# Minibinder side chains at the surface of a Lactobacillales post-transcriptional regulator

The target was a post-transcriptional regulator from Lactobacillales.

Target sequence: MDKQEEFLEQFRPWLGYKTIEFITQGYESISSYDIASYFVTYRWKKSKPDNLFEQIYQLNQLTINDYFDYESIMAQTSTEMTLDSIDLSALLD

Starting binder sequence: MSEEERERERRNVLRLAELFTLRLIEYGIRKNMEKAKKALSIFLEFLKNNPEASEEEAAEKKDEIWDEYLQ

The two are predicted to dock like this:
């Protein structure tokens, strides 16, 4: 089971609440898996709290602006990685 | 209190938090999302600041929040 799926199982009620919150604000395309990815790959990559209720509190505090800032960073990083892959492939003769 | 009793209390508090959150989701959808969000935030802040709270203490806080913010 990947880390996002483990996150989904552990935080299900609070993910449910957060996705409903985002839908109410007009952002219907953000899934629980997207929110899990935010925490697993970005927010908690270097600074995950040990206390479970602190983890749940941070999930509850996530704003739509926080989420879109993350998406912007990931889009920029992904583009840079793709360009590096193309360069490496061209040199493999 | 034994470590086994402490672990049991933490599981009970987590279950209580899960159930209260589901109740608040229903309240938010049916009546008032802003009140439900405020109630949830207050409850989660209590739990993170009181990691050794018993199930009884968590339940008392839950009832206090419900009566004060959602009645």
């Amino acid at each position: 089971m990947d880390k996002q799926e483990e996150f989904l199982e552990q935080f299900r009620p609070w993910l449910g609440y957060k996705t409903i919150e985002f839908i109410t604000q007009g952002y219907e395309s953000i899934s629980s898996y997207d929110i899990a990815s935010y925490f697993v790959t970005y927010r908690w990559k270097k600074s995950k709290p040990d206390n479970l209720f602190e983890q749940i509190y941070q999930l509850n505090q996530l704003t739509i602006n926080d989420y879109f800032d993350y998406e912007s960073i990931m889009a920029q990083t992904s583009t840079e990685m793709t360009l590096d892959s193309i360069d490496l492939s061209a040199l493999l003769d | 209190m034994s470590e086994e009793e402490r672990e049991r209390e933490r599981r009970n508090v987590l279950r209580l938090a899960e159930l209260f959150t589901l109740r608040l989701i229903e309240y938010g959808i049916r009546k008032n999302m802003e009140k439900a969000k405020k109630a949830l935030s207050i409850f989660l802040e209590f739990l993170k600041n009181n990691p050794e709270a018993s199930e009884e203490e968590a339940a008392e806080k839950k009832d206090e929040i419900w009566d004060e913010y959602l009645q």

All structures and outcomes described here were predicted by computation, and none was measured in an experiment.

## The surface around target W14 and F53

Trial 1 changed K to Y at position 48, on helix 2 of the starting binder, which served as the baseline. The predicted effect was negative. The lysine had lain against target F53, E54 and Y57 and formed a salt bridge with E54, whereas tyrosine only touched E54. A ring was probably a poor substitute for a flexible chain with a charged tip.

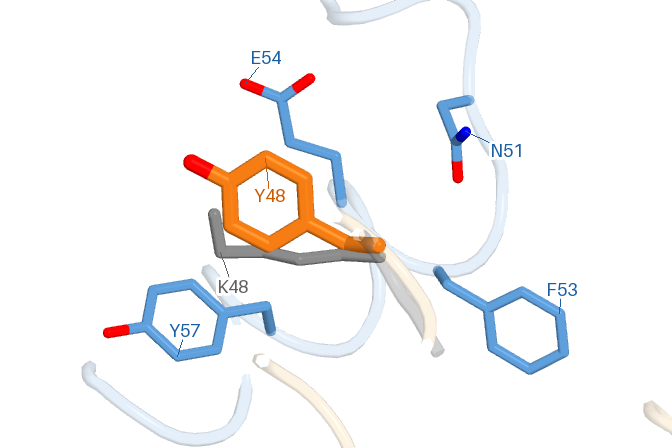
K to Y at position 48, with the old side chain gray, the new one orange, and target F53, E54 and Y57 blue. Here and below, any dashes link polar atoms that lie close in one sampled model; the text follows the consensus of the predictions, so the two can differ.

Trial 2, L to V at position 44 on helix 2, was predicted to be deleterious. Leucine had reached target I56 and N60. The shorter valine kept I56 but exchanged N60 for Y57, and binder K48 lost touch with target F53. Valine's limited reach and lower helix propensity may both have mattered.

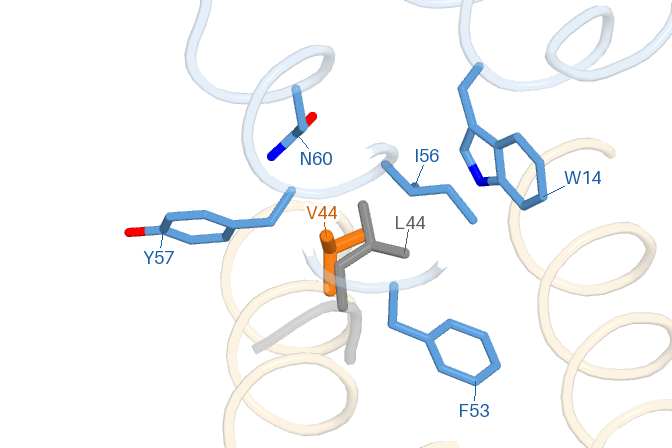
L to V at position 44, with target I56, Y57 and N60.

In trial 3, L to M at position 14 on helix 1 had a strongly negative predicted effect. Methionine retained leucine's contacts with target W14, L52 and F53 and added I56, while binder S41 lost its hydrogen bond to target N60. These contacts did not readily explain so large a penalty.

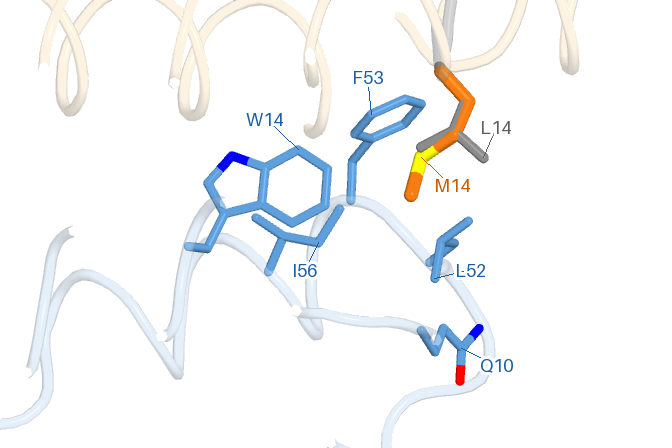
L to M at position 14, among target W14, L52, F53 and I56.

Trial 4 changed A to K at position 17 on helix 1 and was predicted to be strongly deleterious. Alanine had only grazed target W14 and F53, and the lysine variant could not be placed reliably on the target. A long, charged side chain probably did not fit beside those rings.

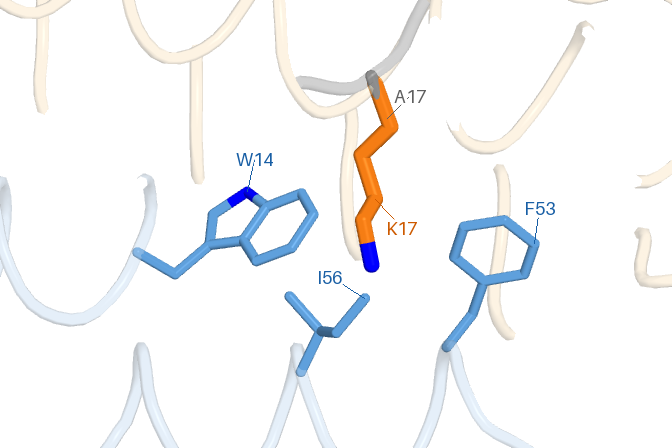
A to K at position 17, laid onto the baseline pose beside target W14, F53 and I56.

Trial 5, V to L at position 13 on helix 1, was predicted to be neutral and was not kept. Either side chain rested on target F53. Binder I29, S41 and L44 gained contacts with target I20, Q61 and Y57, respectively, without any net benefit.

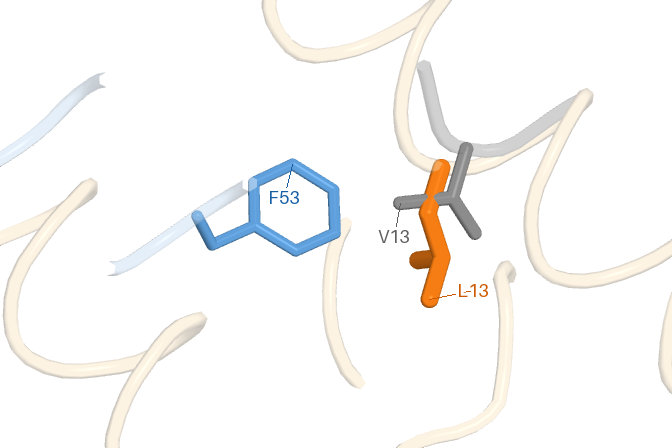
V to L at position 13, next to target F53.

## The face of binder helix 2

For trial 6, L to F at position 40, the predicted effect was strongly negative. Leucine had sat against target Y17 and N60, linking two helical stretches of the target. With phenylalanine, no dependable arrangement of the complex emerged, perhaps because the rigid ring was too bulky for that space.

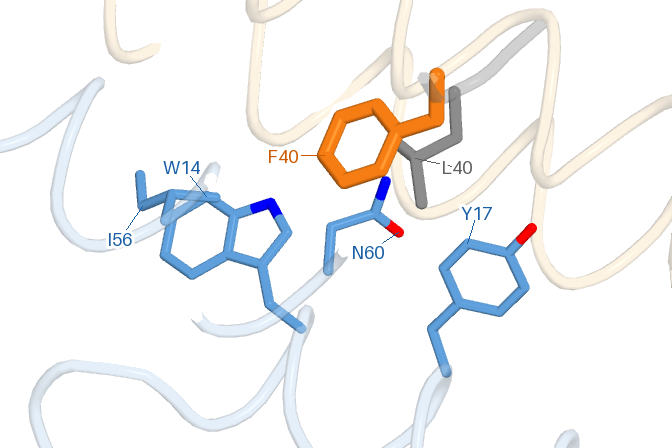
L to F at position 40, with target Y17, I56 and N60.

Trial 7 changed K to N at position 48, which was predicted to be highly deleterious. The binder's placement became uncertain, so its new contacts could not be read. Short, uncharged asparagine could not have replaced the salt bridge to target E54, and probably lacked the reach for F53 and Y57.

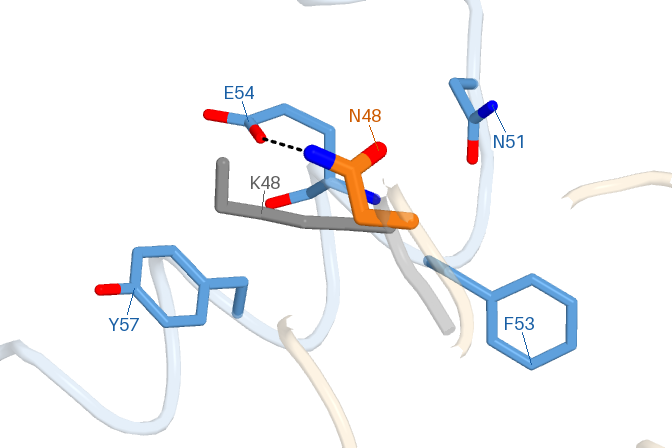
K to N at position 48, near target F53, E54 and Y57.

In trial 8, L to Y at position 44 had a large negative predicted effect. Tyrosine contacted target F53, I56 and Y57 but gave up leucine's contact with N60. Binder S41 also lost its hydrogen bond to N60, and binder T21 left target P13. Accommodating the ring may have disturbed both binder helices.

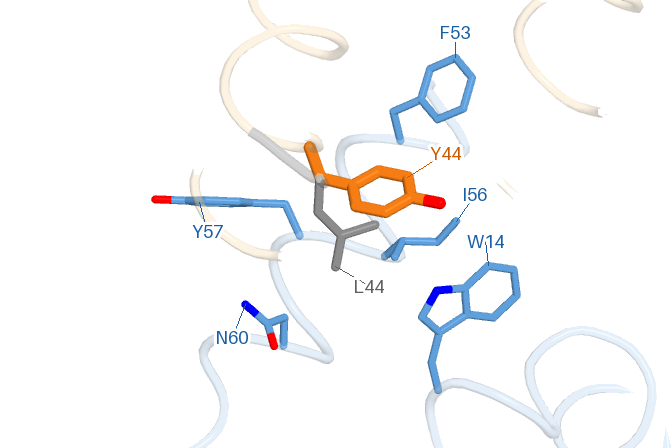
L to Y at position 44, with target F53, I56, Y57 and N60.

Trial 9, K to H at position 48, was predicted to be strongly deleterious. It yielded no trustworthy binding geometry. Histidine is mostly uncharged at neutral pH, so this result, like those for tyrosine and asparagine, suggested a preference for a long, positive side chain beside target E54.

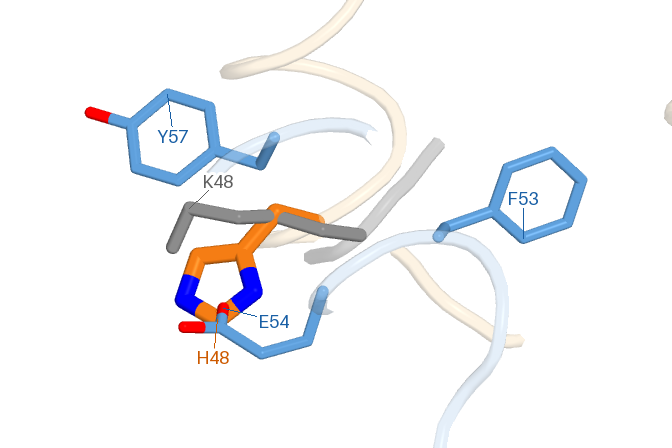
K to H at position 48, facing target F53, E54 and Y57.

Trial 10 changed A to E at position 36, and the predicted effect was strongly negative. Alanine had just brushed target Y17, while the glutamate variant had no well-defined position on the target. As at binder position 17, a light contact may have concealed a site with little tolerance for bulk or charge.

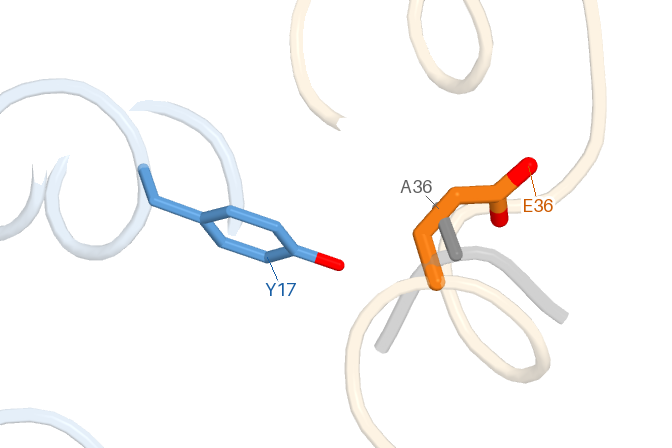
A to E at position 36, beside target Y17.

Trial 11, L to F at position 44, was predicted to be deleterious. The ring spread across target W14, F53, I56 and Y57, and new hydrogen bonds joined the binder's M33 backbone to target Y17 and binder S41 to target Q61. Yet phenylalanine, like valine and tyrosine, lost contact with target N60, suggesting that leucine's shape mattered more than broader coverage.

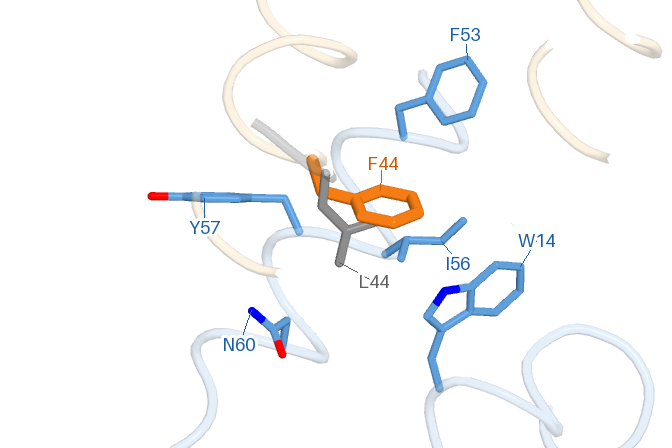
L to F at position 44, among target W14, F53, I56, Y57 and N60.

## The patches at target Y17 and F53

Trial 12, I to R at position 25 on helix 1, was predicted to be beneficial, and this variant became the baseline. Isoleucine had touched only target Y17, whereas arginine also reached I20. Binder I29 gained target I20, binder L44 gained target Y57, and binder S41 switched its hydrogen bond from target N60 to Q61. Similar gains had accompanied the neutral trial 5, so arginine's longer reach seemed the likelier cause.

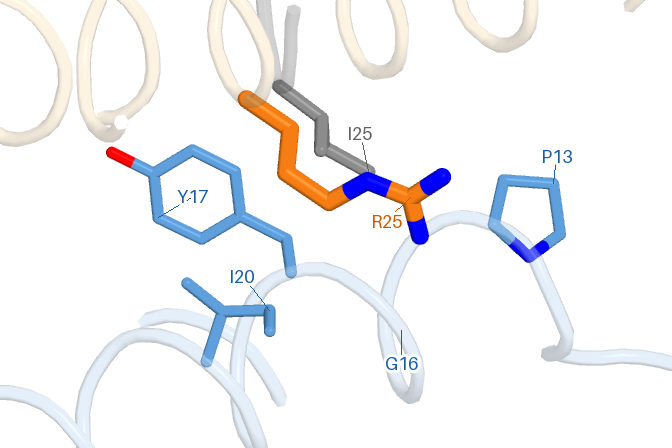
I to R at position 25, with target G16, Y17 and I20.

In trial 13, L to F at position 47 on helix 2 had a strongly negative predicted effect. Both residues leaned on target F53, but binder L14 lost that ring as binder A17 gained it. Binder R25 picked up target G16, while binder S41 and E45 lost target Q61 and Y57, respectively. The extra bulk apparently rearranged a closely fitted cluster.

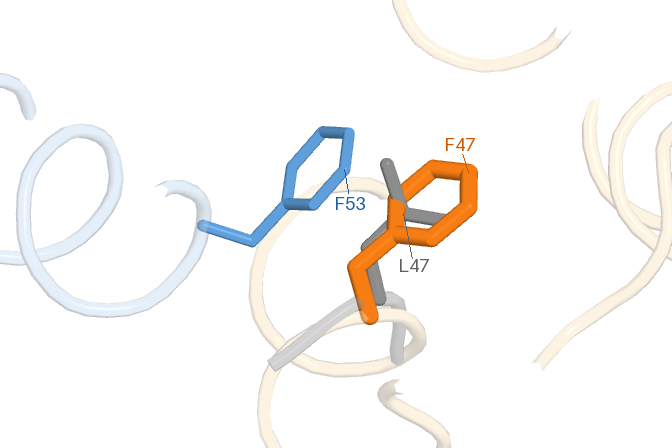
L to F at position 47, next to target F53.

Trial 14 changed L to R at position 44 and was predicted to be highly deleterious. In this baseline, leucine had nestled against target I56, Y57 and N60. Arginine left the binding mode unresolved, plausibly because it put a long, charged group into a largely nonpolar site.

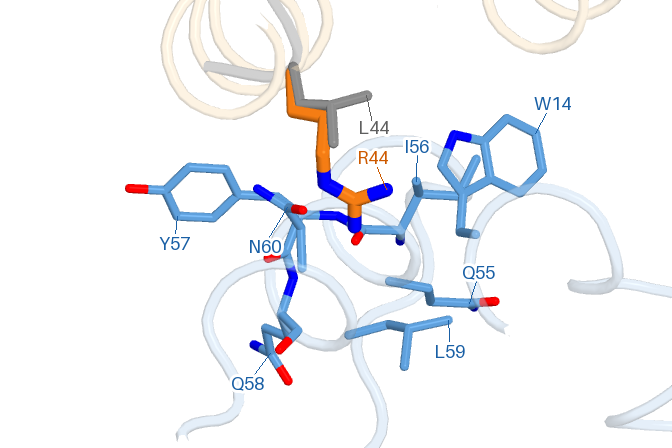
L to R at position 44, laid onto the baseline pose near target I56, Y57 and N60.

## The stretch from target P13 to I20, and the polar contact at Q61

For trial 15, L to E at position 22 on helix 1, the predicted effect was positive, and the change joined R25 in the baseline. Leucine had made no consistent target contact, and glutamate only skimmed target P13. However, binder R25 gained a hydrogen bond to the backbone of target G16. The benefit may have been indirect, with glutamate helping to orient the arginine about a helical turn away.

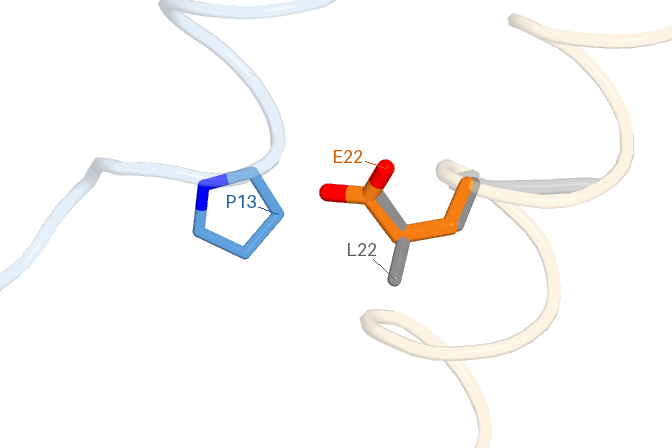
L to E at position 22, near target P13.

Trial 16 changed R to I at position 25, restoring the starting residue with binder E22 present. This was predicted to be strongly deleterious, so arginine stayed. Isoleucine kept target Y17 but lost G16 and I20, including the backbone hydrogen bond. Binder S41 regained its bond to target N60, which evidently did not compensate.

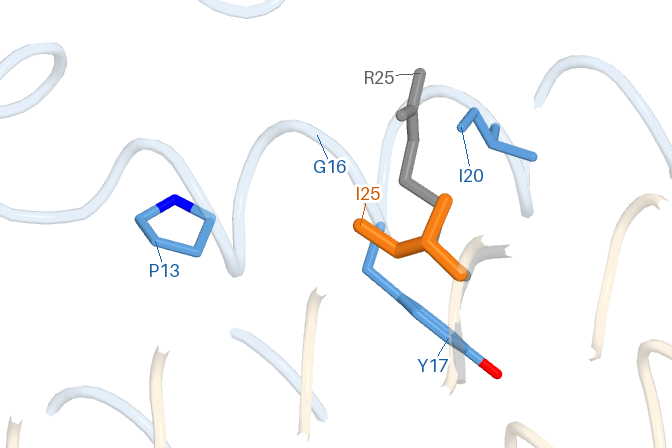
R to I at position 25, with target G16, Y17 and I20.

Trial 17, I to K at position 29 on helix 1, was predicted to be beneficial and was carried into the baseline. Both side chains touched target I20, and binder R25 lost its hydrogen bond to target G16, so the contacts did not explain the gain. Lysine may have suited a partly exposed site on this acidic target.

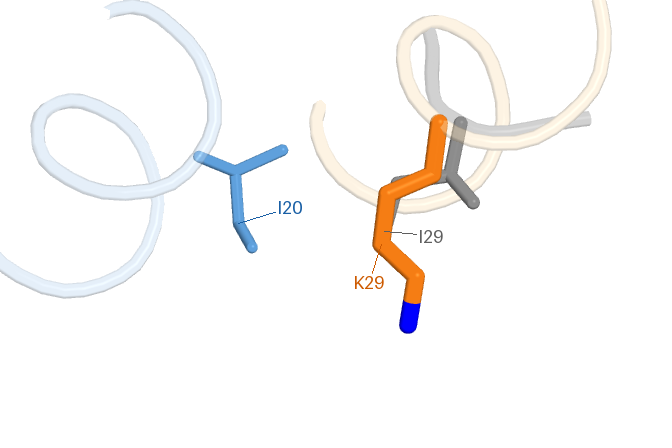
I to K at position 29, beside target I20.

In trial 18, S to H at position 41 on helix 2 was predicted to be neutral, and serine was retained. Histidine preserved the hydrogen bond to target Q61 and added contact with Y57, while binder K48 lost target F53. The gain and loss may have offset each other.

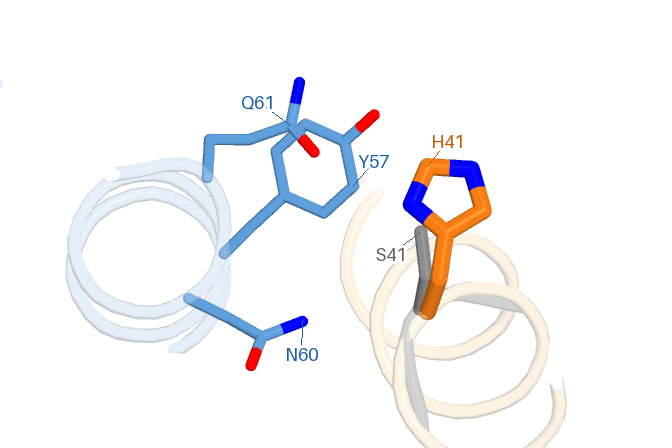
S to H at position 41, with target Y57, N60 and Q61.

## The interface as a whole

The best design combined L to E at position 22, I to R at position 25 and I to K at position 29. Their joint predicted effect was strongly positive relative to the start, and the interface was modelled with confidence.

Final binder sequence: MSEEERERERRNVLRLAELFTERLREYGKRKNMEKAKKALSIFLEFLKNNPEASEEEAAEKKDEIWDEYLQ

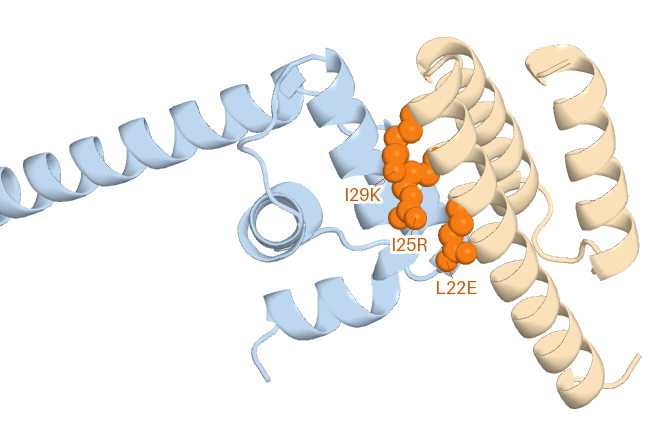
The final complex, with the target pale blue, the binder pale orange and the changed side chains as orange spheres.

The predictions favored an aliphatic core against the target's aromatic surface. Binder V13, L14 and L47 surrounded target F53, L40 spanned target Y17 and N60, and L44 met target I56 and N60. Leucine was preferred over every replacement tried at positions 14, 40, 44 and 47, while position 13 accepted valine or leucine.

Around that core, the predictions favored long, positive side chains at binder positions 25 and 29, beside target I20, with glutamate nearby at 22. Lysine was preferred at 48, although its salt bridge to target E54 was not evident in the final model. Either serine or histidine at 41 supplied a hydrogen bond to target Q61. Binder E18 and T21 against target W14, M33 and K37 around target Y17 and E21, and E45 against target Y57 completed the interface but were never varied.

The predictions argued against aromatic rings at binder positions 40, 44, 47 and 48, arginine at 44, and large, charged replacements for the alanines at 17 and 36. Overall, they favored preserving the leucine core and placing long, charged residues along the target stretch from P13 to I20.